# Stepwise mutation of a nanobody against a MazF family protein

The nanobody covered a surface formed mainly by loops and adjoining strands of its target, a MazF family transcriptional regulator from candidate division MSBL1. This surface combined exposed backbone with nonpolar and charged side chains.

Target sequence: MPYTRGEVVWGPEPFKSVVRPRPWVVLSNEKHPFHGEEYLAATLTTTKRKEVIEIKEEHWIEGGAPKKSYVAPWVIITLKHGDIQEKIGKLKLDFLEKVVEDLKSYISRKND

Starting nanobody: EVQLVESGGGLVQAGGSLRLSCVASGIIISNKQYAWYRQPPGNERDWVATIFKSFTEYADSVKGRFTVSRDNAKNTLYLQMNSLEPEDTATYYCWDGKNRIWGQGTLVTVSS

Structure prediction before any mutation:
């Protein structure tokens, strides 16, 4: 069963070979060429800095994170379905609009 | 009907140990995400420990002294607290991340 946009999942750390999972929010939808097998996802972090987007209690539809968490919209990875360990919860889609807008600002320009 | 009930709190002298229990009813304790928090008198609720599958993580202030575990047969989460210090005085809560449910809390008082 494919994961959907806004779902927060425990997935692998991309630069370590250890089995320490970390949370990721699924950004991709069914138009992804490998939807159901692969997903584009942004990381959640507990490290505050001005570029991250705070996740507040009202942003959760389901579940939640144990520590105050933020989305880092520039940390994007392809997650494989088989590497996802568990769903933690789901974030509101209007919250994700901010994440997507910030991500776009890092990779596209209005006047290119 | 879904409840988490903490127990095992009480008065203990510094250097002592306590084991807290969190018994679930209406749900089955599983390999999903669970956590312990504590709320010192007059302060905000602080994260203490998380357990998810075989992964555990601890706040720096309790590392090496506290151990979170679960016993699926007893439908119970545990927090083993060793080498207790007066600053560990708090009401301790367990949390089920998937269902967004808190327990009622159990008071731990550590005297010097």
């Amino acid at each position: 069963m494919p994961y959907t946009r806004g779902e927060v999942v425990w997935g692998p750390e991309p630069f370590k070979s250890v089995v320490r999972p970390r949370p990721w929010v699924v950004l991709s939808n069914e138009k992804h060429p490998f939807h159901g097998e692969e997903y584009l996802a942004a990381t959640l972090t507990t490290t505050k800095r001005k570029e991250v987007i705070e996740i507040k209690e009202e942003h959760w539809i389901e579940g939640g994170a144990p520590k105050k968490s933020y989305v880092a919209p520039w940390v994007i990875i392809t997650l494989k379905h088989g590497d996802i360990q568990e769903k933690i919860g789901k974030l509101k889609l209007d919250f994700l609009e901010k994440v997507v807008e910030d991500l776009k600002s890092y990779i596209s320009r209005k006047n290119d | 009907e879904v409840q988490l009930v903490e127990s095992g709190g009480g008065l203990v002298q510094a250097g002592g140990s306590l084991r807290l229990s969190c018994v679930a009813s209406g749900i089955i304790i599983s390999n999903k995400q669970y956590a312990w928090y504590r709320q010192p008198p007059g302060n905000e609720r602080d994260w203490v420990a998380t357990i998810f599958k075989s992964f555990t993580e601890y706040a720096d202030s309790v590392k090496g002294r506290f151990t979170v575990s679960r016993d699926n047969a007893k439908n119970t989460l545990y927090l083993q607290m060793n080498s207790l210090e007066p600053e560990d005085t708090a009401t301790y809560y367990c949390w089920d991340g998937k269902n967004r449910i808190w327990g009622q809390g159990t008071l731990v008082t550590v005297s010097s």

Numbering runs sequentially along each chain and follows no antibody scheme. Initially, binder Gln33, Tyr37, Trp47 and Trp95 surrounded target Pro66, while CDR2 reached target Trp10, Pro21, Gln85 and Glu86. All structures, gains, losses and neutral effects reported here were computed, not measured.

## 1. F52G+R100N

The first step, F52G+R100N, was predicted to worsen binding greatly. Binder Phe52 in CDR2 had rested against target Trp10, Gln85 and Glu86. Binder Arg100 in CDR3 had formed a salt bridge with target Glu57 and hydrogen bonds to the backbone of target Trp60 and Ile61. The variant could not be placed reliably, perhaps because it lost both a nonpolar ring and a long, charged side chain. The starting design remained the running best.

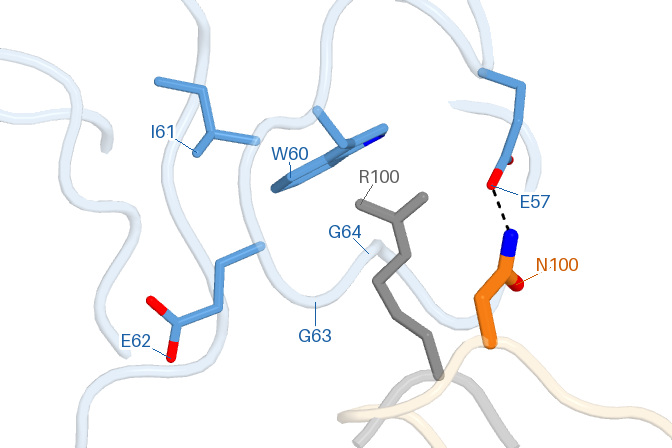
R100N near target Glu57, Trp60 and Ile61, with the old side chain gray, the new one orange and target residues blue. The close-ups each come from a single predicted structure, whose polar contacts are dashed; the description keeps to bonds found in a majority of the models.

## 2. F52L+S54E

The computed effect of F52L+S54E, judged against the running best, was a large improvement. Binder Leu52 retained the packing against target Trp10 and Glu86 but not Gln85, while position 54 made no lasting contact as either serine or glutamate. Binder Gln33 also lost target Trp10, and binder Glu57 lost its salt bridge to target Arg20. These contacts did not explain the gain. Both mutations were carried forward.

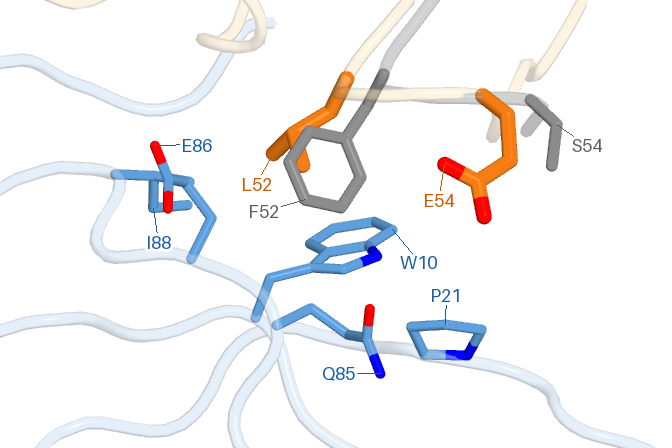
F52L+S54E with target Trp10, Gln85 and Glu86.

## 3. Q33I+E57D

Relative to the running best, Q33I+E57D seemed to disfavor complex formation in the model. In CDR1, Ile33 lay against target Trp10, Pro66 and Ile88 but could not reproduce glutamine's hydrogen bond to the backbone of target Gly64. Binder Asp57 paired with target Arg20 as well as Lys67. The lost hydrogen bond may have outweighed the added contacts, although the two mutations were not separated. Neither was kept.

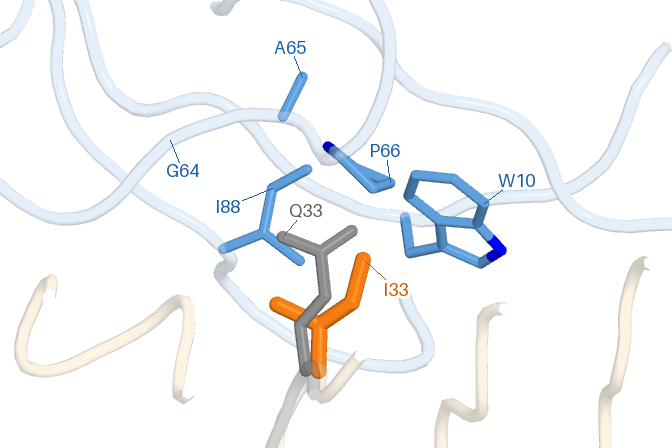
Q33I among target Trp10, Gly64, Pro66 and Ile88.

## 4. L52I+K53R

For L52I+K53R, the predicted outcome was a gain of affinity. Binder Ile52 touched target Trp10 and Glu86, as leucine had. Its neighbor Arg53 gave up lysine's hydrogen bond to the backbone of target Gln85, kept one to the side chain, and added packing and a salt bridge with target Glu86, against which binder Lys32 no longer packed. Arginine's broad guanidinium group plausibly served both target residues at once, though isoleucine may also have contributed. This variant became the running best.

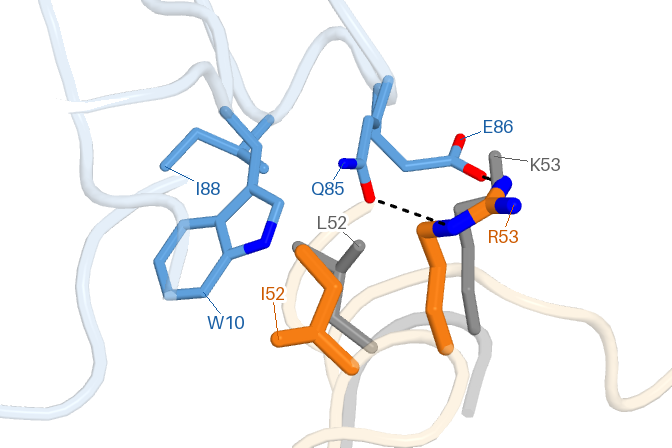
L52I+K53R beside target Trp10, Gln85 and Glu86.

## 5. I52V

The binder bearing I52V was expected to engage the target less tightly than the running best did. Valine still reached target Trp10 and Glu86, and binder Lys32, Gln33 and Arg53 even gained contacts. One carbon smaller, valine probably filled the space beside the target's indole ring less completely. Ile52 was retained.

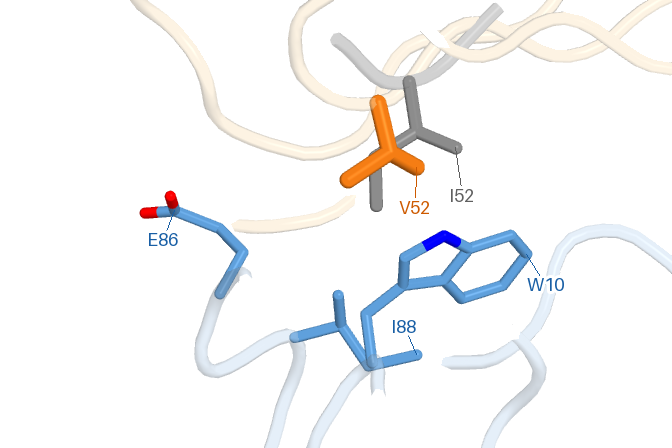
I52V next to target Trp10, Glu86 and Ile88.

## 6. R53K+T56L

This step introduced R53K+T56L, which worsened predicted binding. Binder Lys53 recovered the hydrogen bond to the backbone of target Gln85 but lacked arginine's salt bridge to target Glu86. Further along CDR2, the backbone of Thr56 had bonded to target Arg20, whereas Leu56 held no stable contact. Either missing polar interaction could account for the decline, and the pair was discarded.

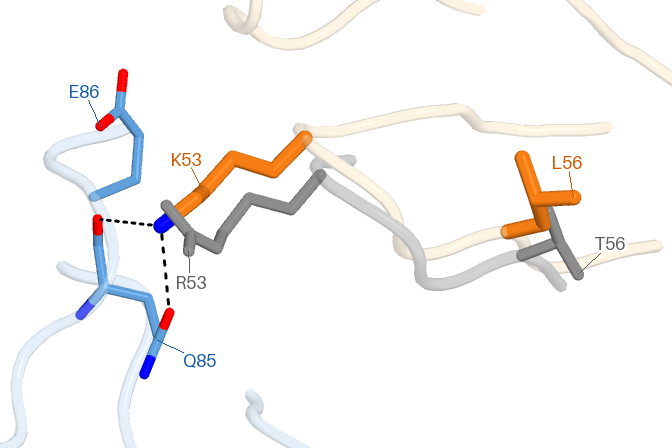
R53K+T56L with target Gln85 and Glu86.

## 7. E57S+G97D

The modelled effect of E57S+G97D on binding was a large reduction from the running best. Binder Glu57 had paired with target Lys67, and Gly97 in CDR3 had just grazed target Gly63 and Gly64. Serine removed the charge needed for that pairing, while aspartate may have crowded the target loop. No dependable complex emerged, and neither mutation was adopted.

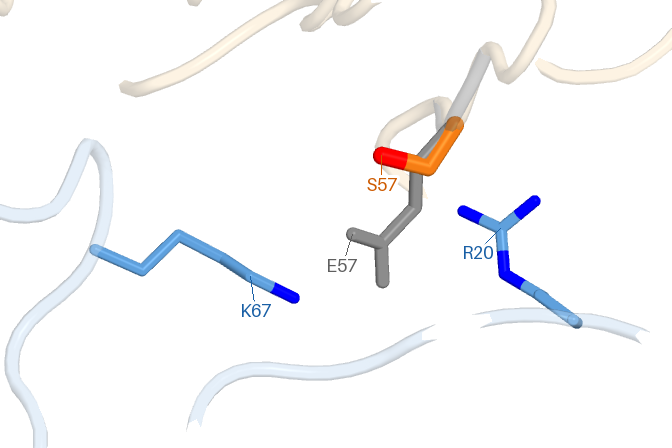
E57S near target Arg20 and Lys67, with the variant laid onto the earlier design's pose.

## 8. K32A+E57V

Compared with the running best, K32A+E57V was predicted to disfavor complex formation strongly. The salt bridges from binder Lys32 to target Glu86 and from binder Glu57 to target Lys67 disappeared, and valine only brushed target Pro21. Binder Phe55 gained target Gln85 and Glu86, but binder Gln33 and Thr50 left target Pro66, and binder Ile52 left target Trp10. This shift suggested that one or both charge pairs helped orient the nanobody. The variant was dropped.

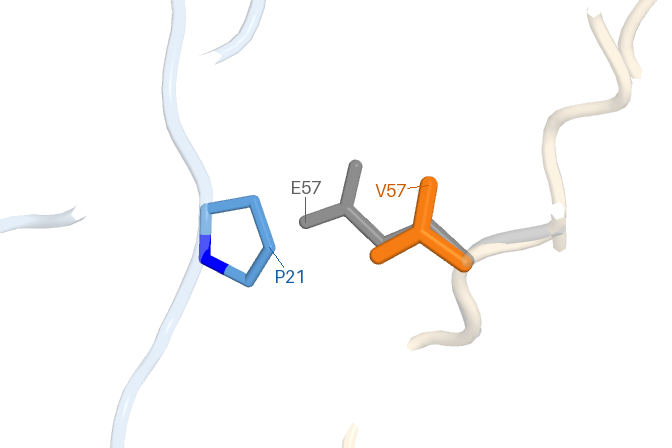
E57V near target Pro21, with the old binder laid onto the new pose.

## 9. E57D+R100I

For E57D+R100I, the computed outcome was a large loss of affinity. Binder Ile100 still lay against target Gly63 but lacked arginine's hydrogen bond to that backbone and its salt bridge to target Glu57. The shorter binder Asp57 scarcely reached target Arg20 and Lys67. Aspartate had bridged both in step 3, so its reach apparently depended on the accompanying mutation. The running best was unchanged.

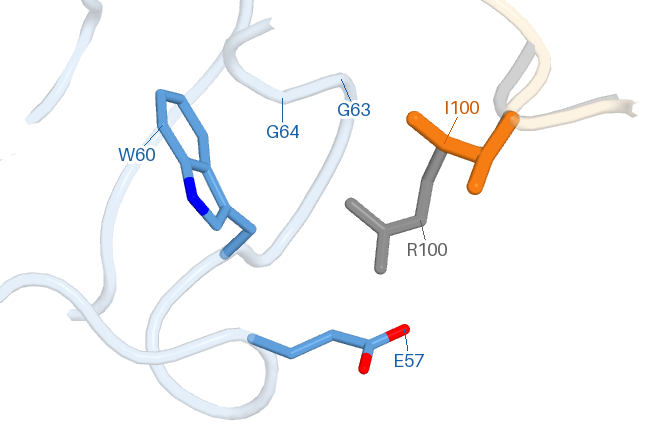
R100I beside target Glu57, Trp60 and Gly63.

## 10. K32R+R100G

The binder bearing K32R+R100G was modelled to engage the target far less tightly than the running best did. Despite keeping the positive charge, binder Arg32 made only a glancing contact with target Glu86, where lysine had formed a salt bridge. Binder Gly100 lost arginine's hold on target Glu57 and Gly63. Weaker charge pairing in both CDR1 and CDR3 was a likely cause, and both mutations were set aside.

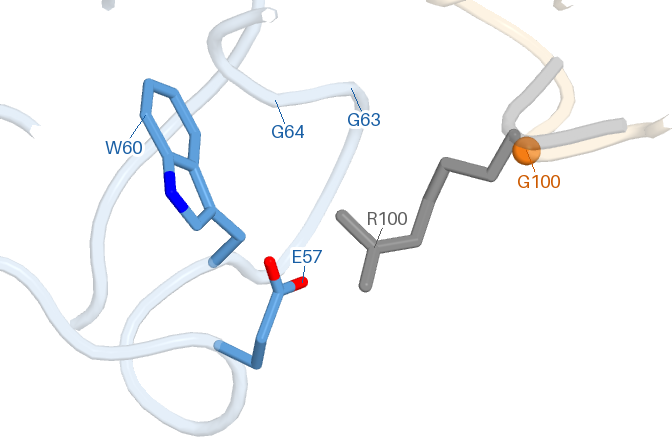
R100G with target Glu57, Gly63 and Gly64.

## 11. R53Y+W95Y

Next came R53Y+W95Y, which sharply worsened predicted binding. Tyrosine at binder position 53 could not replace arginine's salt bridge to target Glu86. In CDR3, Trp95 had lain along target Gly64, Ala65 and Pro66, a stretch that a smaller ring would presumably cover less well. The variant had no reliable placement and was not retained.

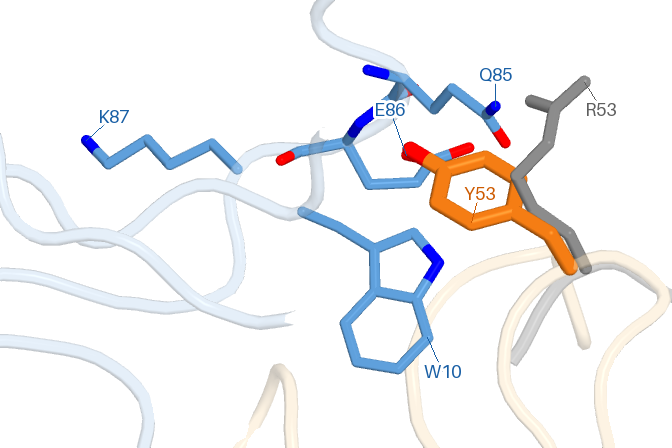
R53Y near target Gln85 and Glu86, with the variant laid onto the earlier design's pose.

## 12. G97R

Judged against the running best, the effect of G97R was a large reduction in computed binding. Binder Gly97 had sat just within reach of target Gly63 and Gly64, and with arginine no convincing complex was obtained. Together with the aspartate variant of step 7, this suggested little room for a side chain of either charge. Glycine stayed.

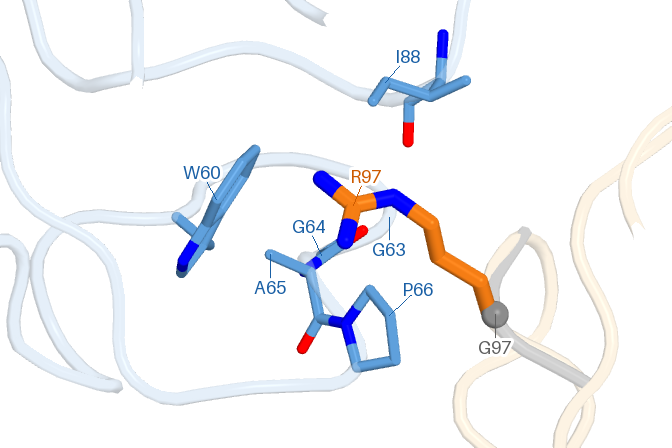
G97R at target Gly63, Gly64 and Ala65, with the variant laid onto the earlier design's pose.

## 13. N31R+W95Y

Relative to the running best, N31R+W95Y appeared in the prediction to disfavor complex formation heavily. Asn31 in CDR1 had only skimmed target Glu86, whereas binder Trp95 had covered target Gly64 through Pro66. The variant's position was too uncertain to assign contacts. Any attraction between arginine and target Glu86 evidently did not rescue the pair, which was discarded.

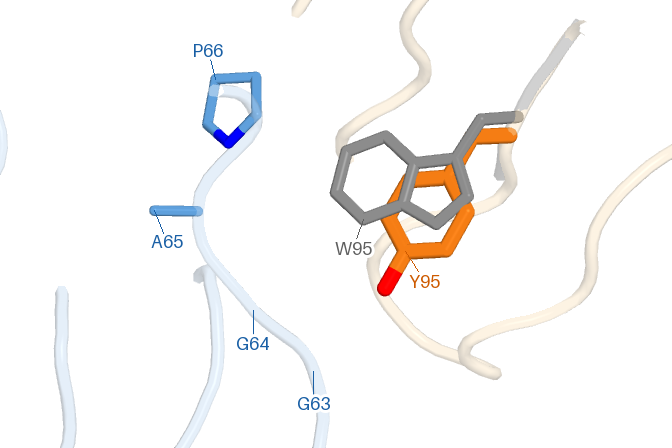
W95Y alongside target Gly64, Ala65 and Pro66.

## 14. R53L+W95Y

For R53L+W95Y, the predicted outcome was a large loss of affinity. Binder Leu53 had no polar side chain for target Gln85 or Glu86, and again no trustworthy complex emerged. Every variant containing W95Y had behaved this way, which cast suspicion on the loss of the binder's indole without isolating it. The running best stood.

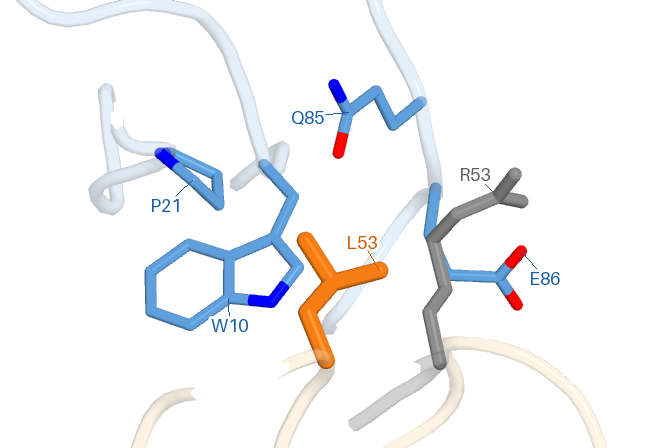
R53L with target Trp10, Gln85 and Glu86.

## 15. W95R

The binder bearing W95R was expected to hold the target much less tightly than the running best did. Binder Arg95 formed a salt bridge with target Glu57 but abandoned the packing along target Gly64, Ala65 and Pro66. This single mutation suggested that a broad, flat ring against the loop was worth more than a new charge pair. Trp95 was kept.

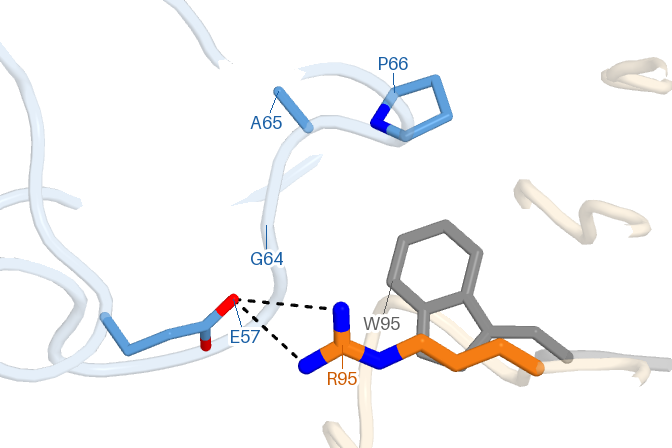
W95R with target Glu57, Gly64, Ala65 and Pro66.

## 16. N31T

The modelled effect of N31T on binding, judged against the running best, was roughly neutral. Binder Thr31 formed a hydrogen bond with target Glu86, which asparagine had hardly touched. The bond may merely have replaced similar ones to water. The mutation was not carried forward.

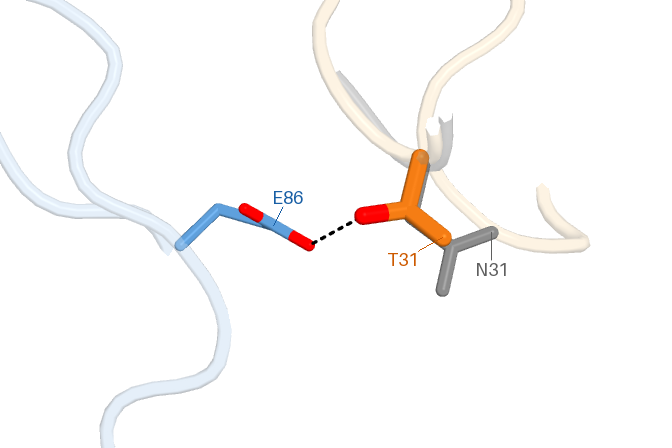
N31T beside target Glu86.

## 17. K98M

Relative to the running best, K98M was predicted to favor complex formation. Lys98 in CDR3 had made only marginal contact with target Gly63. Methionine settled against target Glu62, Lys87, Ile88 and Gly89, and its backbone formed a hydrogen bond with that of target Gly63. A flexible, uncharged side chain was probably easier than lysine to bury between the loop and the strand. The mutation was kept.

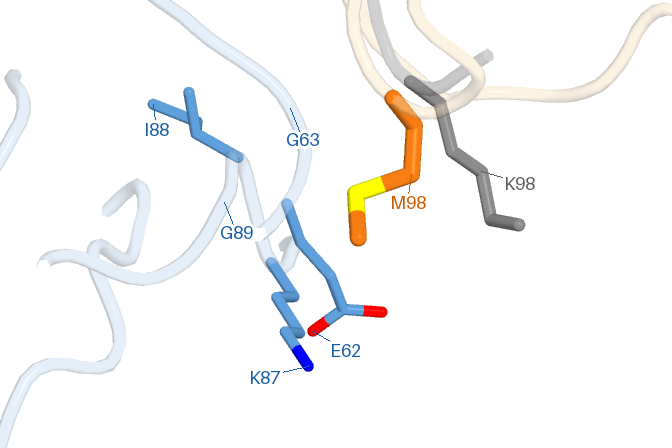
K98M among target Glu62, Gly63, Lys87, Ile88 and Gly89.

## The resulting design

The best design carried F52I+K53R+S54E+K98M. It was predicted to bind far better than the starting nanobody, and its interface was modelled with confidence.

Final sequence: EVQLVESGGGLVQAGGSLRLSCVASGIIISNKQYAWYRQPPGNERDWVATIIREFTEYADSVKGRFTVSRDNAKNTLYLQMNSLEPEDTATYYCWDGMNRIWGQGTLVTVSS

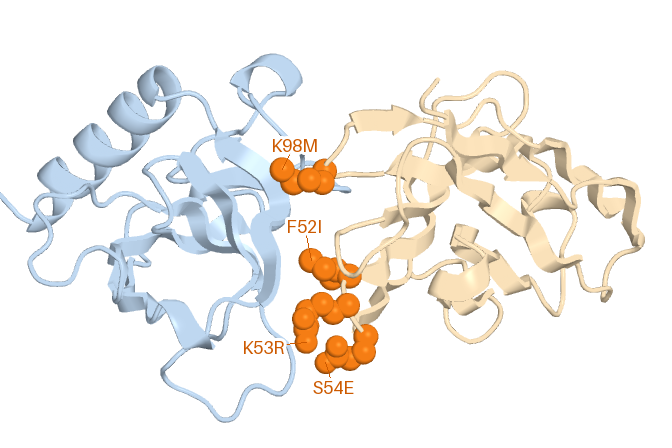
The whole final complex, with the target pale blue, the binder pale orange and side chains that differ from the start as orange spheres.

## What the target wanted from a binder

Along the target loop from Gly63 to Pro66, the predictions favored a broad aromatic at binder position 95, glycine at 97 and methionine at 98, with binder Gln33, Tyr37, Trp47 and Thr50 around the proline. Beside target Trp10, they favored a medium-sized aliphatic residue at binder position 52, with isoleucine preferred to valine.

The favored designs also matched charges: binder Lys32 and Arg53 with target Glu86, binder Glu57 with target Lys67, and binder Arg100 with target Glu57. That evidence came from paired mutations, and the contribution of binder Glu54 remained unresolved.

The predictions argued against removing those charges, replacing binder Trp95, shrinking binder Ile52 or placing a charged side chain at binder position 97.